# Designing a minibinder against an RsbRD N-terminal domain-containing protein

The target is a bacterial RsbT co-antagonist protein RsbRD N-terminal domain-containing protein.

Target sequence: MDSELKRAHPGHEASVLTRLVNLIEGDAGDLTKSWLAQVRHDASLPNYQRLDNSELYNRAYRVYSHLGKWISRETTKEEIARDYIALGAQRRKEGFALSEVIQALFLIRRTLWRKIMDEGLLDTTYDLYQAIELNDRVTLFFDRAVFFTAVGYERGA

Starting binder: DDDDDDDEEFQAQVYSFLDEIDDDSAVRLFRILARNGFRRLVYLFLKYARDRGNYDLLRRLRRAL

A model of the two together, with the target as the first chain:
Amino acid sequence: MDSELKRAHPGHEASVLTRLVNLIEGDAGDLTKSWLAQVRHDASLPNYQRLDNSELYNRAYRVYSHLGKWISRETTKEEIARDYIALGAQRRKEGFALSEVIQALFLIRRTLWRKIMDEGLLDTTYDLYQAIELNDRVTLFFDRAVFFTAVGYERGA
Amino acid sequence: DDDDDDDEEFQAQVYSFLDEIDDDSAVRLFRILARNGFRRLVYLFLKYARDRGNYDLLRRLRRAL
Repeated sequence: MDSELKRAHPGHEASVLTRLVNLIEGDAGDLTKSWLAQVRHDASLPNYQRLDNSELYNRAYRVYSHLGKWISRETTKEEIARDYIALGAQRRKEGFALSEVIQALFLIRRTLWRKIMDEGLLDTTYDLYQAIELNDRVTLFFDRAVFFTAVGYERGA
Repeated sequence: DDDDDDDEEFQAQVYSFLDEIDDDSAVRLFRILARNGFRRLVYLFLKYARDRGNYDLLRRLRRAL
């Protein structure tokens, strides 16, 4: 029998959300391959389709493989802003249309959400509540990423 | 512990940027965001136009939905 030092269940929420994040990060390679396939068949992304998969791979893989970092409350808002402002300026320099850049980011988010739904992690009310929390955090990250990409793009290089 | 402060800060950053660009650029960006389902940003652009009393921009944004 455990000691008299019982505690509340604070780790229960962190455990479920952490499990979802770890599942996604562990499958980052397969998620990235799914994203590449969507890019190849999306008529709105002609300039992305001209790049080799090796040139595109890390654009999605970096998001999926470090998802916990990007959605963490400990990630500084300035770090996200700086990185995605730089991304937007670079994409303008490379000759991408802003609509393509934003669509490519949207596809990263859509592939991630499809993975969550496909894993059947929403079997209980508690799982649903935690998946909603994850979705809120992911949505906040992508809103910021897209906005600061647009900022960097519009300010030019 | 500062999620609400983060939302207010993000709104301020969106407003500051929209103050920097012309209405044509704002409408062009808004159309891209709406098409790709970035609903929070769409809301913030509409709120910006209303809060600034720029009703010409607000009308143009609503037509772009």

Every structure here, and every gain or loss in binding, is a computational estimate rather than a measurement.

## D6E+Q13M

How does the D6E+Q13M mutant bind compared with the parent, the best design so far?

Prediction: Far more weakly, with no reliable binding pose. In the binder's first helix, Asp6 forms a salt bridge with target Lys77 and a backbone hydrogen bond with Arg144, while Gln13 rests on target Phe148. Glutamate keeps the charge but reaches farther, and methionine gives up polarity. Either could be responsible.

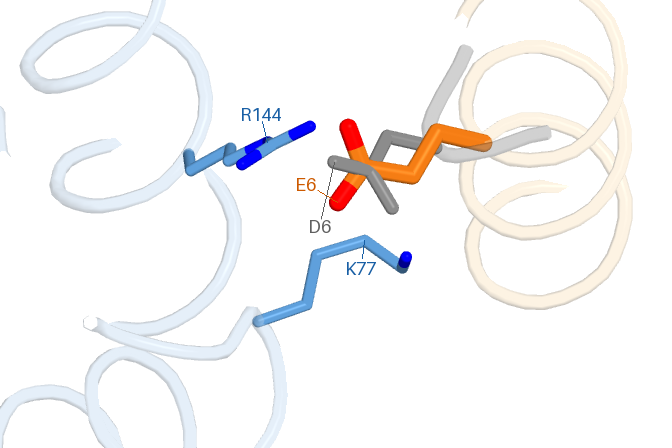
D6E near target Lys77 and Arg144, with the old side chain gray, the new one orange and target residues blue. Dashes in these pictures mark polar contacts in a single prediction; only those that persist from model to model count as bonds in the text.

## E9P+L41Y

What is the effect of E9P+L41Y on binding?

Prediction: Negative, and strongly so. Binder Glu9 pairs with target Lys77, and Leu41, in the third helix, lies against target Asp143 and Phe147. Proline removes a charge and may distort the first helix, while tyrosine adds bulk. No dependable complex emerges.

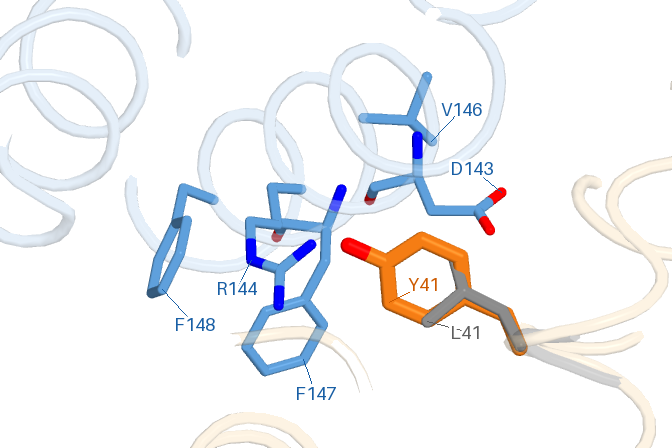
L41Y overlaid near target Asp143 and Phe147.

## Q13I+R40L

Were the binder to carry Q13I+R40L, how would it fare?

Prediction: Likely far worse than the parent. Binder Arg40 touches target Leu140 and forms a salt bridge with Asp143, which leucine cannot make. Isoleucine also replaces the polar side chain facing target Phe148. The pose becomes uncertain, leaving the cause open.

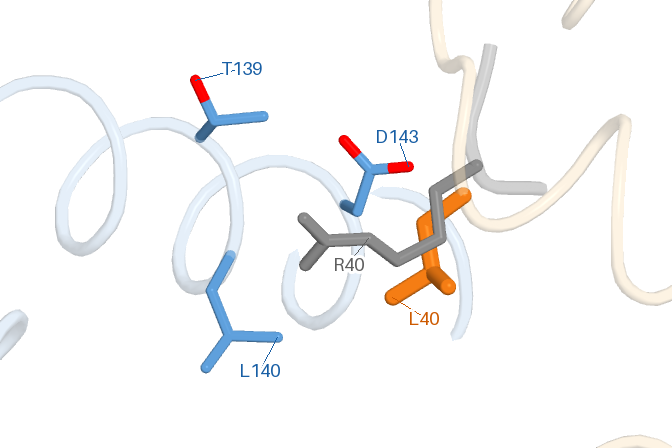
R40L near target Thr139, Leu140 and Asp143.

## Q13W+I32V

Does Q13W+I32V disrupt association with the target?

Prediction: Yes, association weakens. Binder Trp13 keeps target Phe148 and adds Ala81. In the second helix, the shorter Val32 holds target Ser99 and Ile102 but loses Leu98. Binder Asp6 also loses its hydrogen bond to target Arg144, and Phe10 its contact with target Asp143. These losses seem to outweigh the extra packing.

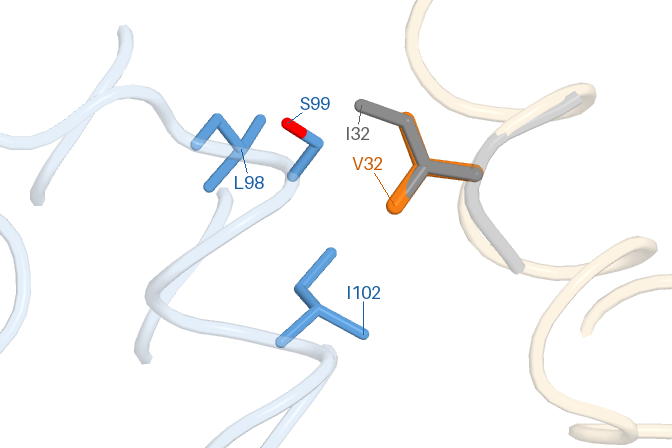
I32V beside target Leu98, Ser99 and Ile102.

## V14F+N36E

Would one anticipate weaker binding from V14F+N36E?

Prediction: Yes, much weaker, with no convincing pose. Binder Val14 meets target Phe147, and Asn36 lies against target Ile102, Gln103 and Phe106. A large ring may crowd the first site, and a charge may suit the largely nonpolar second site poorly.

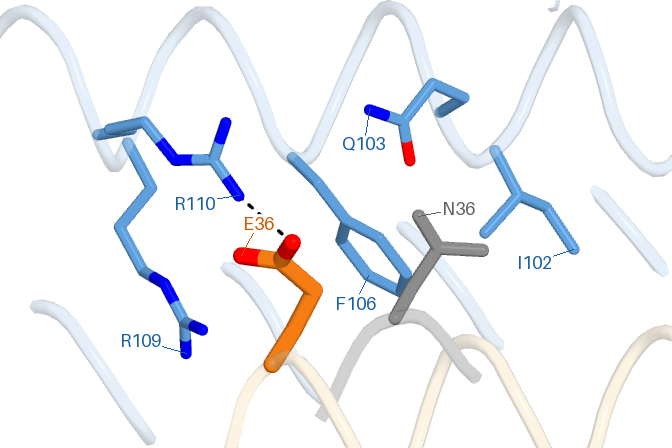
N36E near target Ile102, Gln103 and Phe106.

## V14P+L41I

If we make V14P+L41I, do we lose affinity?

Prediction: Yes, it falls sharply. Both of the parent's residues touch target Phe147. Proline can break the first helix, and isoleucine branches closer to the backbone than leucine. Without a trustworthy pose, neither can be singled out.

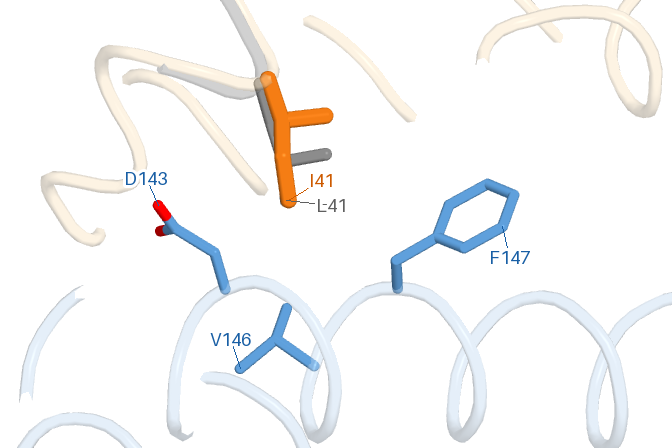
L41I overlaid near target Asp143, Val146 and Phe147.

## D7Q+E20Q

How does the D7Q+E20Q mutant bind compared with the parent?

Prediction: More weakly, and in a different pose. Binder Asp7 only grazes target Leu140 and Arg144, and Gln7 makes no lasting contact. Binder Glu20 pairs with target Arg155, whereas neutral Gln20 hydrogen-bonds to target Arg109 and touches Trp113. The salt bridge may help hold the original orientation.

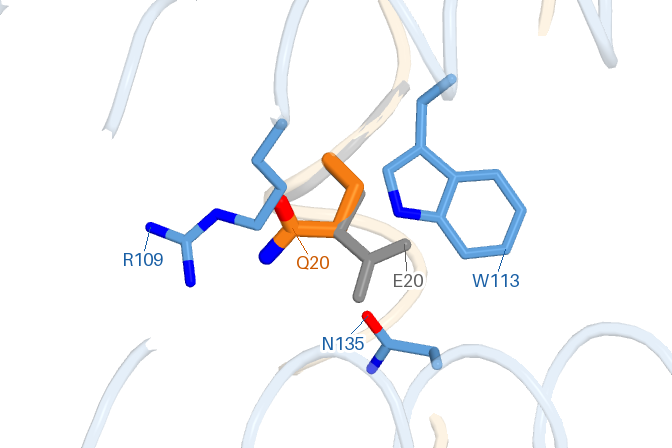
E20Q overlaid near target Arg109, Trp113 and Asn135.

## E9L+F17A

What does E9L+F17A do to binding?

Prediction: Harm, and a great deal of it. Leucine cannot keep binder Glu9's salt bridge to target Lys77. Alanine removes the Phe17 ring that covers target Phe147, Val151 and Glu154. Either loss could explain why no credible complex forms.

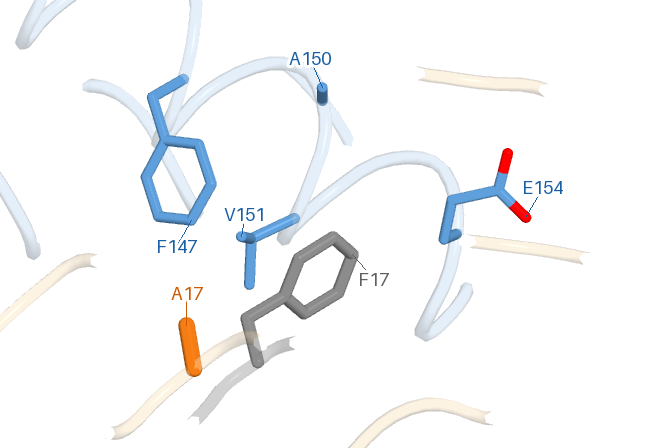
F17A near target Phe147, Val151 and Glu154.

## F17L+R40H

How would a binder carrying F17L+R40H fare against the parent?

Prediction: Likely far worse, again without a reliable pose. Binder Leu17 stays hydrophobic but offers target Phe147 and Val151 no flat ring. Histidine, shorter than arginine and mostly neutral, is probably a poor partner for target Asp143.

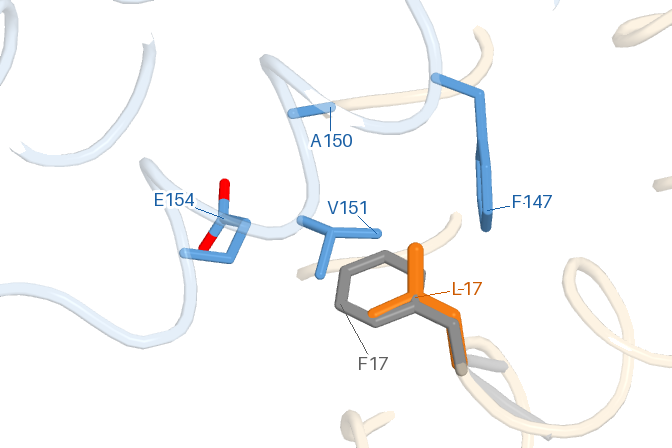
F17L overlaid near target Phe147, Val151 and Glu154.

## F10L+S16E

Does F10L+S16E disrupt association?

Prediction: No, it promotes association, and this mutant becomes the parent. Binder Phe10 lies against target Asp143, Arg144 and Phe147, whereas Leu10 only brushes Phe147. Position 16 makes no steady contact before or after.

Binder Asp6 now touches target Leu140 and trades its backbone hydrogen bond with Arg144 for a salt bridge. Binder Asp6 and Glu9 both pack less against target Lys77. The smaller leucine may let the first helix resettle, though Glu16 could also contribute.

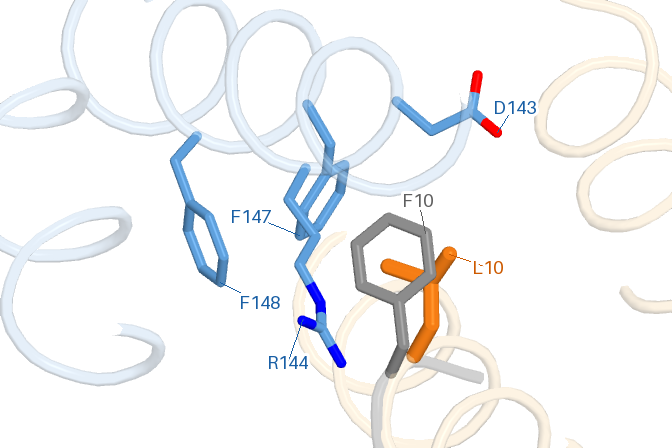
F10L beside target Asp143, Arg144 and Phe147.

## D6E+L41K

Should we expect D6E+L41K to bind less well than the parent?

Prediction: Yes, much less well, with no dependable pose. Binder Asp6 now bridges target Lys77 and Arg144, a spacing that glutamate may not match. Lysine at binder position 41 could in principle pair with target Asp143, but it also puts a charge beside Phe147.

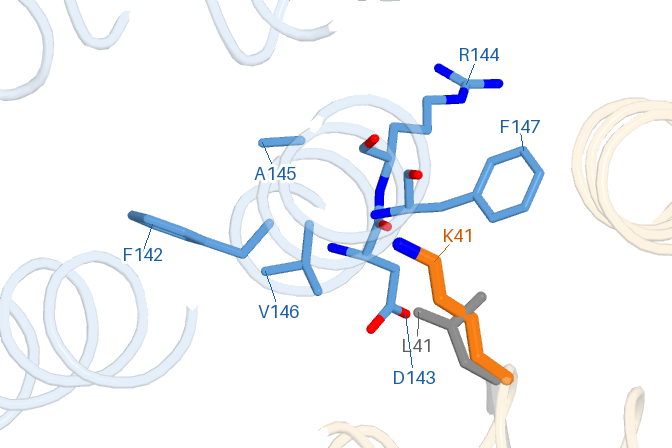
L41K overlaid near target Asp143, Val146 and Phe147.

## D3W+R35T+L41H

Does making D3W+R35T+L41H cost affinity?

Prediction: Yes, it drops steeply, and the pose is unresolved. Tryptophan forfeits binder Asp3's salt bridge to target Arg73, and histidine brings a polar ring to the site by target Phe147. Binder Arg35 has no steady target contact to lose, though threonine could weaken its helix.

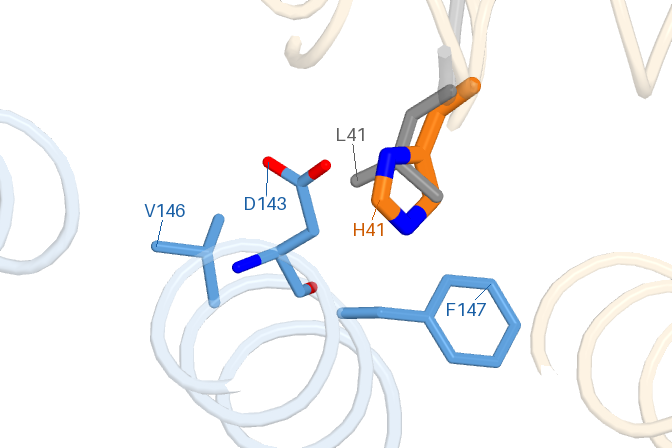
L41H near target Asp143, Val146 and Phe147.

## Q13D+D56R

How does the Q13D+D56R mutant bind compared with the parent?

Prediction: More tightly, so both changes are kept. Binder Asp13 retains target Phe148, adds Phe147 and forms a salt bridge with Lys77. Binder Asp6 and Glu9 give up their bridges to that lysine, and Glu9 pairs with target Arg144 instead.

This rearrangement plausibly helps, and the nonpolar residues tried at binder position 13 could offer no such charge. Position 56, in the fourth helix, stays out of steady contact, but an indirect effect is possible.

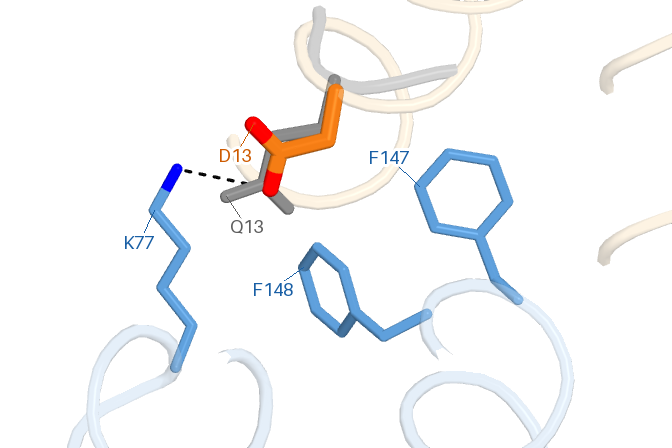
Q13D beside target Lys77, Phe147 and Phe148.

## D5A+L29V+L33Y

What is the effect of D5A+L29V+L33Y?

Prediction: Positive, making this mutant the parent. Binder Leu33 barely reaches target Ile102 and Val146. Tyr33 packs against both and hydrogen-bonds to the Val146 backbone. Binder position 29 moves from target Ala150 to Glu154, while Phe17 picks up Ala150.

Position 5 has no steady contact either way. Binder Glu9 returns to target Lys77, though near the like-charged Glu78. Tyrosine's closer fit is an appealing explanation, but it is never tested alone.

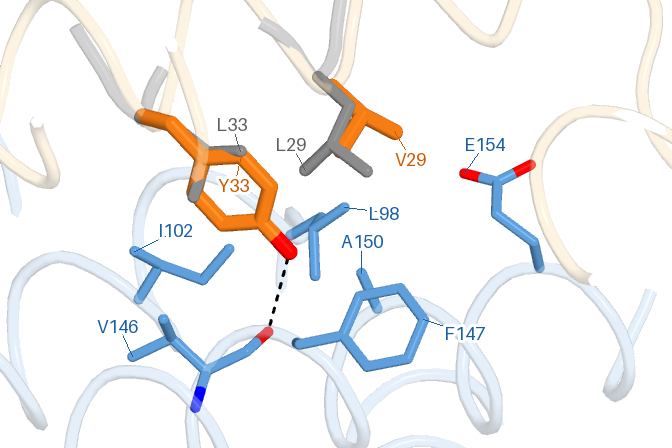
L33Y and L29V near target Ile102, Val146, Ala150 and Glu154.

## R28K+F38D

Were the binder to carry R28K+F38D, how would it do?

Prediction: Likely far worse than the parent. Binder Arg28 pairs with target Glu154, but Lys28 finds no steady partner despite its charge. Phe38, in a binder loop, covers target Ile102, Phe106 and Val146, whereas Asp38 hydrogen-bonds to target Thr125. The pose shifts, and binder Glu9 leaves target Lys77. The nonpolar patch probably rejects a carboxylate.

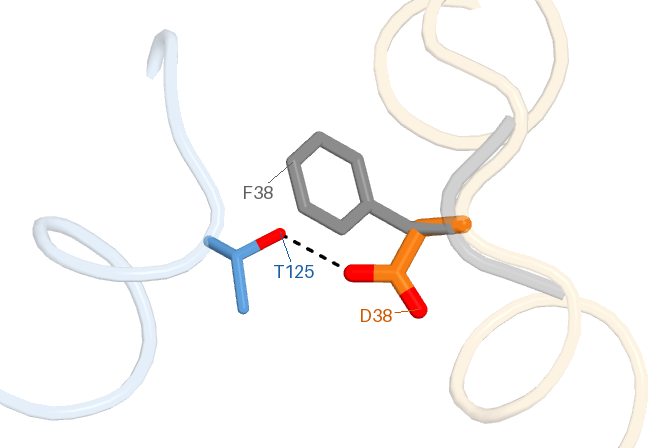
F38D overlaid near target Thr125.

## R40M+L41W

Does R40M+L41W disrupt association?

Prediction: Yes, severely, leaving no convincing complex. Methionine cannot keep binder Arg40's salt bridge to target Asp143, and tryptophan may overfill Leu41's place against target Asp143 and Phe147.

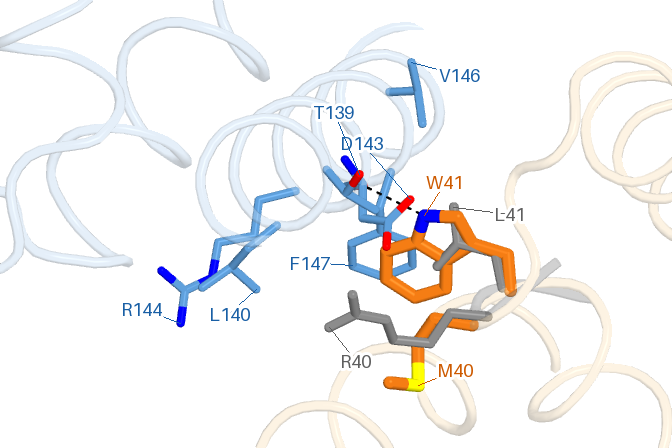
L41W and R40M near target Leu140, Asp143 and Phe147.

## The resulting design

The best design carries D5A+F10L+Q13D+S16E+L29V+L33Y+D56R. It is predicted to bind far better than the starting binder, with a confidently modelled interface.

Final sequence: DDDDADDEELQADVYEFLDEIDDDSAVRVFRIYARNGFRRLVYLFLKYARDRGNYRLLRRLRRAL

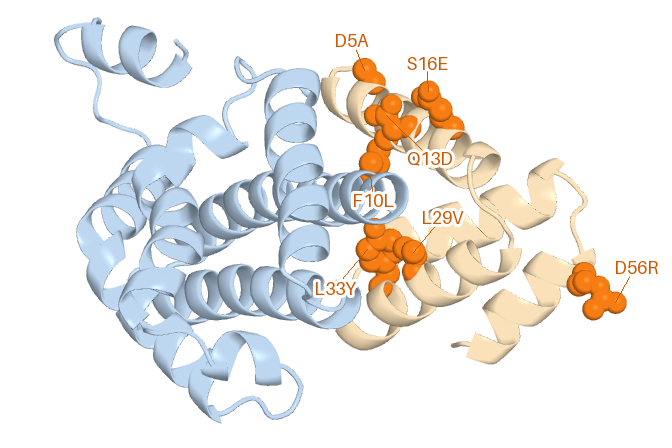
The final complex, with the target pale blue, the binder pale orange and the changed side chains as orange spheres.

## What this target wants

The predictions favor a hydrophobic center. Binder Val14, Phe17 and Leu41 gather around target Phe147, while binder Ile32, Tyr33 and Phe38 share target Ile102. Tyr33 adds a backbone hydrogen bond, and neutral Asn36 rests on target Gln103 and Phe106. Bigger is not always preferred, since binder position 10 does well with leucine.

Around this center, the predictions favor matched charges. On the binder, Asp3 meets target Arg73, Asp6 and Glu9 meet Arg144, Asp13 meets Lys77, and Glu20 meets Arg155. Binder Arg28 and Arg40 pair with target Glu154 and Asp143.

They argue against proline in the first helix, a smaller residue at binder position 17, an acid at 36 or 38, lengthening Asp6, and replacing Arg40 or Leu41. Every mutant carries several changes, so these preferences are inferred from combinations.